Engineer: The target is a bacterial anti-sigma factor antagonist.

Target sequence: MQGFQVKVEIDNPNAVFNMNGDLTHESQKRMLDAYEKVVSSKMQNILLDFSHVDYINSAGMSVIITILTKAQNAQQALFACGLSQHFQKIFDMVGLLKYMPHYDTKDEAMKNI

Starting nanobody, numbered sequentially along its chain: QVQLQESGGGLVQAGGSLRLSCAASGSSVSDSLMGWYRQAPGKQREFVAISVGEAELLAGSVKGRFTISRDNAKNTVYLQMNSLEPEDTAVYYCNVLKGFDIYWGQGTQVTVSA

In silico complex, binder last:
Amino acid sequence: MQGFQVKVEIDNPNAVFNMNGDLTHESQKRMLDAYEKVVSSKMQNILLDFSHVDYINSAGMSVIITILTKAQNAQQALFACGLSQHFQKIFDMVGLLKYMPHYDTKDEAMKNI
Amino acid sequence: QVQLQESGGGLVQAGGSLRLSCAASGSSVSDSLMGWYRQAPGKQREFVAISVGEAELLAGSVKGRFTISRDNAKNTVYLQMNSLEPEDTAVYYCNVLKGFDIYWGQGTQVTVSA
């Protein structure tokens, strides 16, 4: 019965959101709370690691877009890694990947951001 | 299955305004991601705006000039376009992500004259 969890790794100027579980309405509070840690730390880059996220519904996408908008207003860059091919296609088709570039793995992302 | 119908396009002078509507039928879209995209002649279709729940995202080129909004009672999403420029000339399409399928409207032409 383990719900959604997110663990923030801060390594200035980068913050990594290590997500585990489903991105839905129930994940909103934990994701927004995690983002507040990044705001207070003035991180330049935020990496969302989806490698342990198996399911994303419209409410989950709303949370991601909210964080993207907040990051843009704070002049932070947002990146993604570990999306399944299925969700990469969905994110690309709705236009999110232009604003949140995707890498296959966390290691690859950290080399390029 | 969902069907989308855009309306509100037309010819307008630079500096003018238009409001596009995208009405959905066949299913409720109140919980769905909906977006606006545009395609100018000879260019690829490009992102303009998306809305889902209380979240929204606008393309940088239209930020401050365009606004996306929804009326869930009418199953409709809107694009308010202010301070229009000739570069905004394009066919504008709406879409909806319903489940994991994307449904597109037929498009509405917007032409901005100098």

Analyst: All structures and binding outcomes here are computer predictions, not measurements.

Engineer: What does I50S+A55V+L97F do to the binder?

Analyst: It ranks far lower than the start, which stays. I50 packs against target I65 and L96, and the small, polar serine loses both. V55 trades target S62 for T66, while F97 extends to target N57, S58 and M61. Lost hydrophobic packing at 50 may outweigh that extra reach.

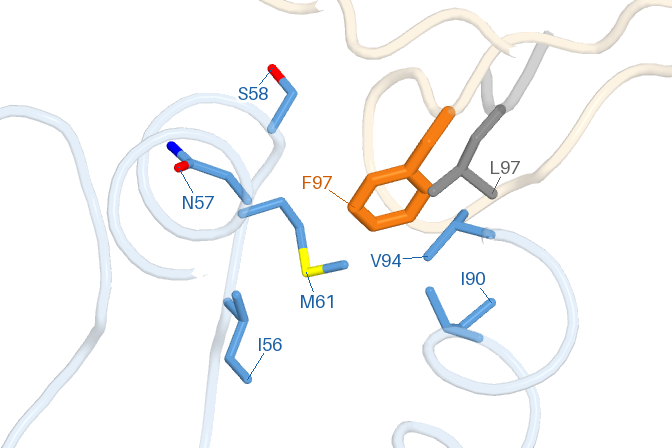
Binder L97F near target N57, S58, M61 and I90, with the old side chain gray, the new one orange and target residues blue. In every panel, a dashed line is a polar contact in that particular model; only those that persist from model to model count as bonds in the text.

Engineer: And G53L+L57F+L58Y?

Analyst: Predicted affinity rises, making this the best design so far. L53 packs on target A59 and S62, where glycine offers almost nothing. F57 keeps the leucine's contacts with target L68 and Y99 and adds T69 and Q72. Y58 only grazes target Q72, but framework K63 gains hydrogen bonds to target Q72 and N73. Broader coverage of this helix plausibly helps, though no substitution is tested alone.

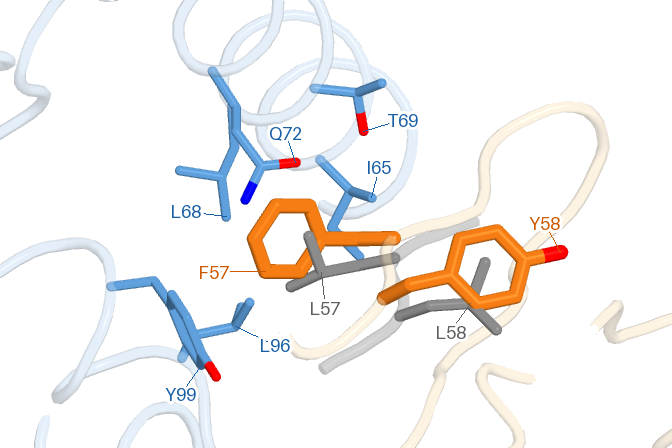
Binder L57F+L58Y near target L68, T69, Q72 and Y99.

Engineer: With those carried forward, how does A55S+A59W+I102G fare?

Analyst: It is predicted to bind far worse. S55 adds hydrogen bonds to target S62 and T66, and W59 rests against target K98 and Y99. However, G102 nearly abandons target M93, and binder F100 loses target H86. Uncovering the greasy methionine may cost more than the new bonds return.

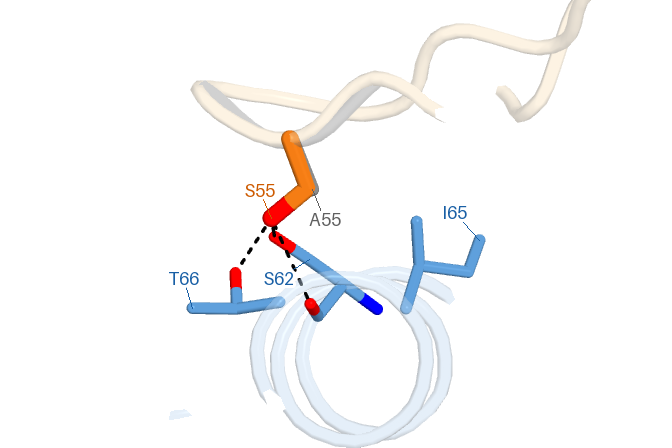
Binder A55S near target S62, I65 and T66.

Engineer: What about L53N+E56I+F57Q?

Analyst: Predicted affinity falls sharply. N53 loses target A59. Q57 hydrogen-bonds to target Q72 but gives up packing on T69 and Y99, and both bonds from binder K63 vanish. I56 retains the backbone bond to target T69, so I suspect the polar replacements at 53 and 57.

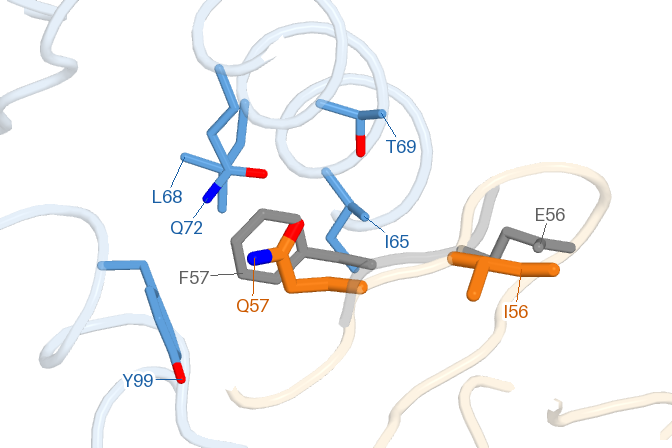
Binder F57Q+E56I near target L68, T69, Q72 and Y99.

Engineer: How does L33T+V52I+L97V compare?

Analyst: It ranks far below the best design so far. L33 covers target M61 and V94, whereas the shorter threonine merely brushes V94. I52 reaches target I65 but loses the backbone hydrogen bond to S62, and V97 settles against target V94. The new contacts apparently cannot replace the old.

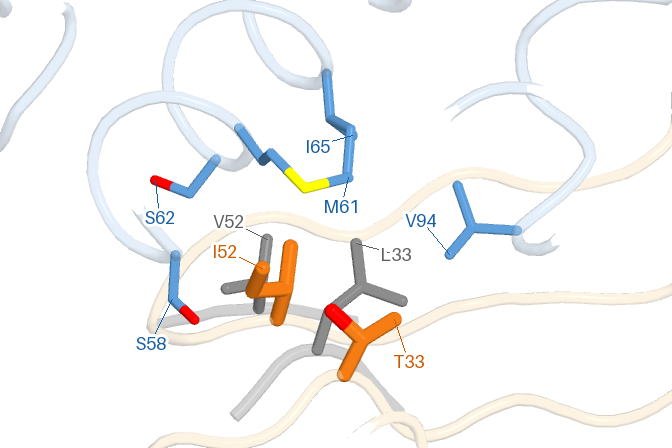
Binder V52I+L33T near target M61, S62, I65 and V94.

Engineer: Suppose we take I50Y+A59I+I102L.

Analyst: That is predicted to bind worse. Y50 keeps target I65 and L96 and hydrogen-bonds to the backbone of target V94 and L96. I59 packs on target Y99, and L102 still covers target M93. The interface looks richer, so the contacts don't explain the decline.

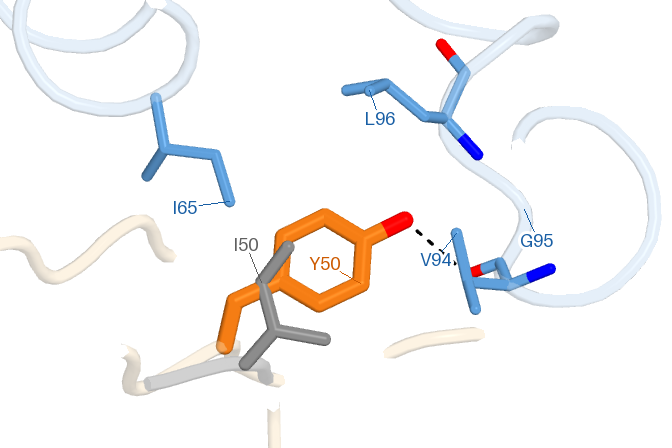
Binder I50Y near target I65, V94 and L96.

Engineer: What happens with E54P+Y58H+L97I?

Analyst: Predicted affinity drops steeply. I97 gains target V94, but H58 has no stable contact, binder L53 leaves target A59 and S62, and binder K63 loses target Q72. Proline restricts the backbone, so it may reshape CDR2 and displace its neighbor.

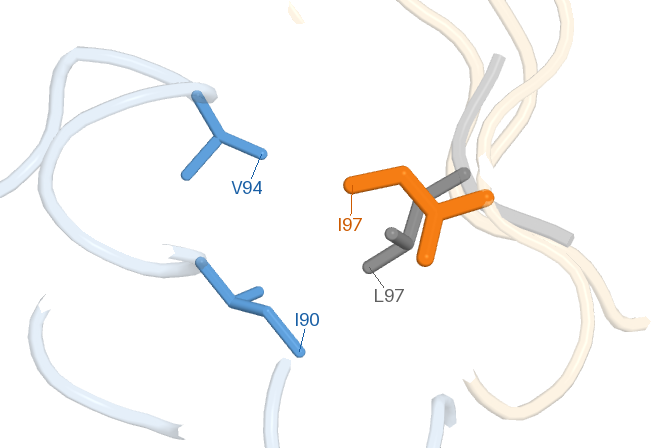
Binder L97I near target I90 and V94.

Engineer: And I50L+F57Y+Y58W?

Analyst: This design ranks much lower. L50 touches the same target residues as isoleucine, Y57 keeps the ring's contacts and adds a hydrogen bond to target Q72, and W58 remains peripheral. Nothing in those contacts accounts for the loss.

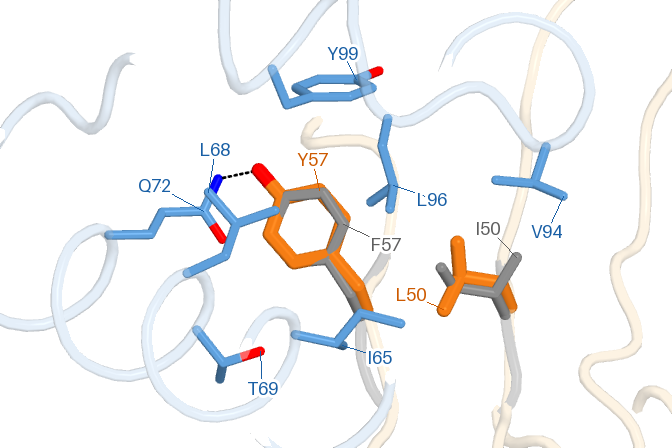
Binder F57Y+I50L near target I65, L68, Q72 and Y99.

Engineer: Where does D31E+Y58H+A59L land?

Analyst: It ranks lower. E31 preserves the backbone hydrogen bond to target S58, while H58 and L59 only skim the target, like their predecessors. The cause is unclear.

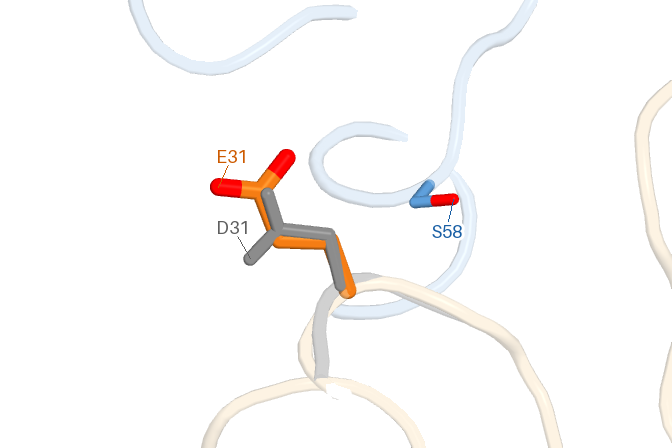
Binder D31E near target S58.

Engineer: What comes of V52T+F100L+I102W?

Analyst: Predicted binding is far weaker. T52 loses target S58 and M61, along with the backbone bond to S62. L100 no longer packs on target H86 or I90. W102 spreads onto target V94, while binder L33 shifts off it and binder D31 loses its bond to target S58. That suggests a disturbance across the interface.

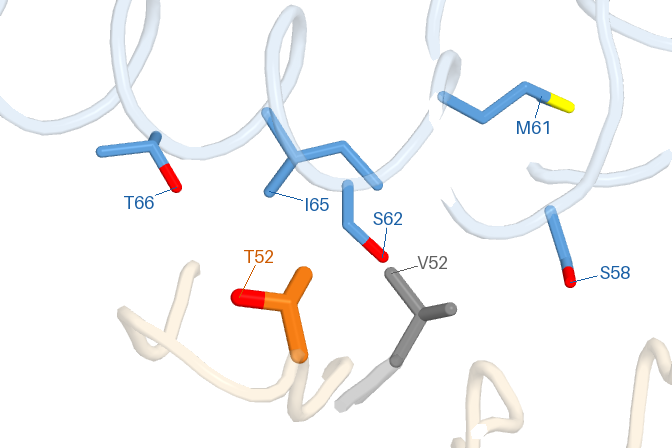
Binder V52T near target S58, M61, S62 and I65.

Engineer: How about L33I+N95I+L97Q?

Analyst: It also ranks far lower. I33 keeps target M61 and V94, I95 hardly reaches target M93, and Q97 lies against target I90 and V94. Framework Y37 loses its hold on target V94, bonding instead to the backbone of M93 and G95. That shift, or a polar amide on a hydrophobic patch, could be responsible.

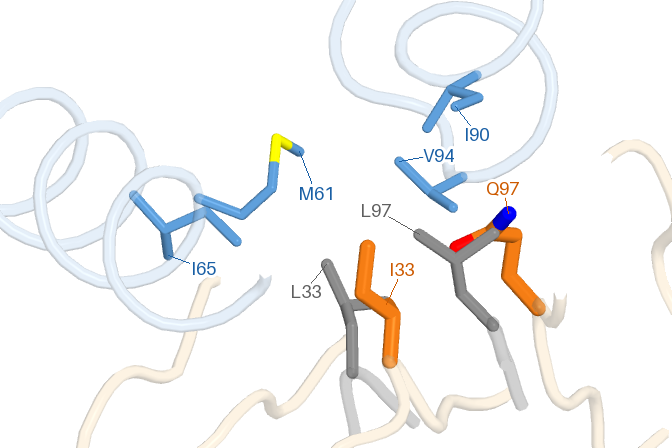
Binder L33I+L97Q near target M61, I90 and V94.

Engineer: What does E56T+F100D+I102L give?

Analyst: It is predicted to bind better and becomes the best design so far. T56 keeps the backbone bond to target T69, and L102 stays on target M93. D100 gives up the phenylalanine's packing on target I90 but hydrogen-bonds to H86. A carboxylate suits a histidine partner, so this may be the gain, although the three substitutions can't be separated.

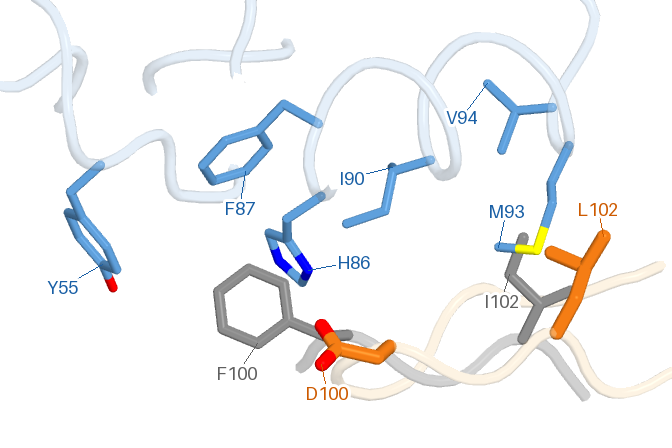
Binder F100D+I102L near target H86, I90 and M93.

Engineer: Building on that design, what about S28N+T56I+F57L?

Analyst: Predicted affinity falls. Position 28 stays clear of the target, and I56 loses the backbone bond to target T69. L57 packs only on target L68, where the ring also covers T69, Q72 and Y99, and binder K63 loses its bond to target Q72. This fits a preference for phenylalanine's broad face.

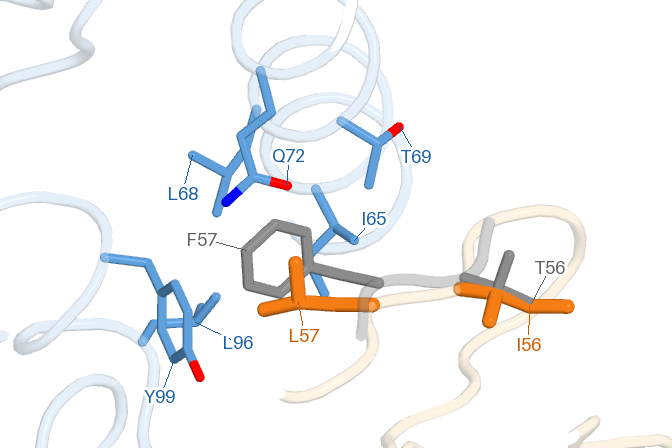
Binder F57L+T56I near target L68, T69, Q72 and Y99.

Engineer: And S28D+G99D+D101E?

Analyst: The ranking is essentially unchanged, so these are not carried forward. None of the three positions holds a steady target contact before or after, which probably explains the tolerance. Binder D100 picks up target I90 without evident benefit.

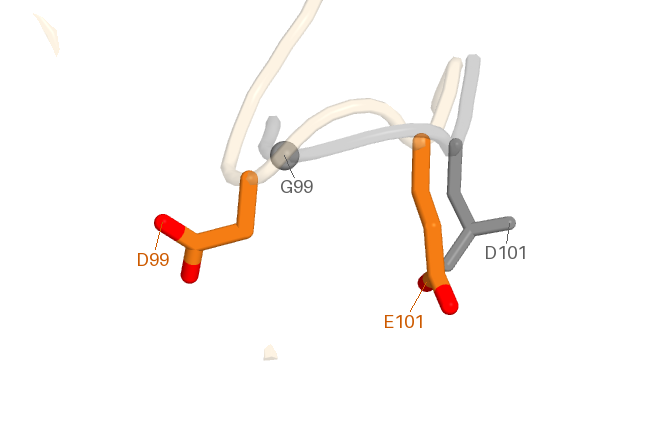
Binder G99D+D101E, with no target residue close enough to draw.

Engineer: How does V52Y+F57M+L102V do?

Analyst: It ranks far lower, and the complex is too uncertain to read contacts from. Tyrosine may be too bulky for valine's place against target S58, M61 and S62. The design also removes the ring at 57 and shortens the side chain facing target M93.

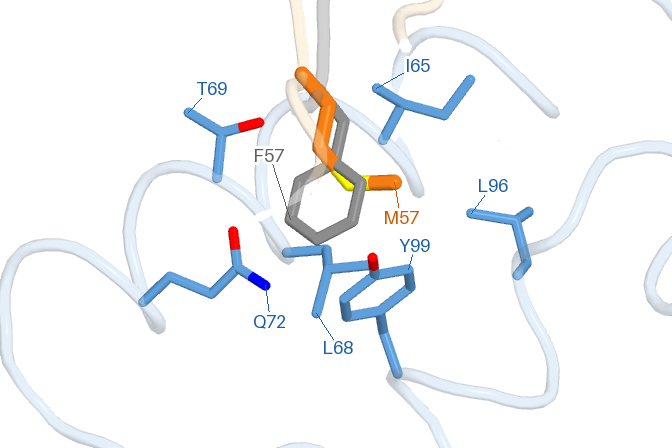
Binder F57M with target L68, T69, Q72 and Y99.

Engineer: What about E54Y+F57D+D100T?

Analyst: Predicted affinity falls a long way, again without a reliable binding arrangement. E54 scarcely meets the target, but F57 covers target L68 and Y99, a patch likely ill-suited to aspartate's charge. Replacing D100 also removes the carboxylate that bonds to target H86.

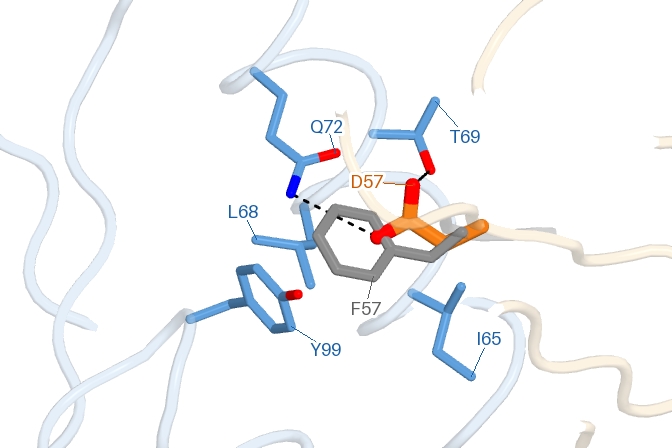
Binder F57D with target L68, T69, Q72 and Y99.

Engineer: Which design is best overall?

Analyst: The one carrying G53L+E56T+L57F+L58Y+F100D+I102L. It ranks far higher than the start, with a confidently predicted interface.

Final sequence: QVQLQESGGGLVQAGGSLRLSCAASGSSVSDSLMGWYRQAPGKQREFVAISVLEATFYAGSVKGRFTISRDNAKNTVYLQMNSLEPEDTAVYYCNVLKGDDLYWGQGTQVTVSA

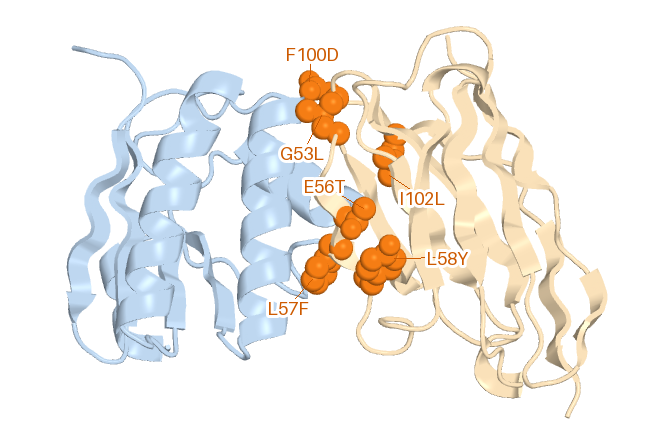
The whole final complex, with the target pale blue, the binder pale orange and side chains that differ from the start as orange spheres.

Engineer: So what does this target want from a binder?

Analyst: The predictions favor aliphatic side chains on its helices: binder L33 on target M61 and V94, I50 on target I65, a compact V52 on target S58, M61 and S62, L53 on target A59 and S62, and L102 on target M93. Binder position 57 favors phenylalanine across target L68, T69, Q72 and Y99.

The favored hydrogen bonds run from the backbones of binder D31, V52 and T56 to target S58, S62 and T69, respectively. Binder Y37 bonds to the backbone of target V94, binder K63 to target Q72 and N73, and binder D100 to target H86.

The predictions discourage shrinking those hydrophobic side chains or making them polar, and probably proline at binder 54. Every design replacing binder I50, V52, F57 or L97 ranks lower, even with conservative substitutions or added contacts, though each carries other changes too.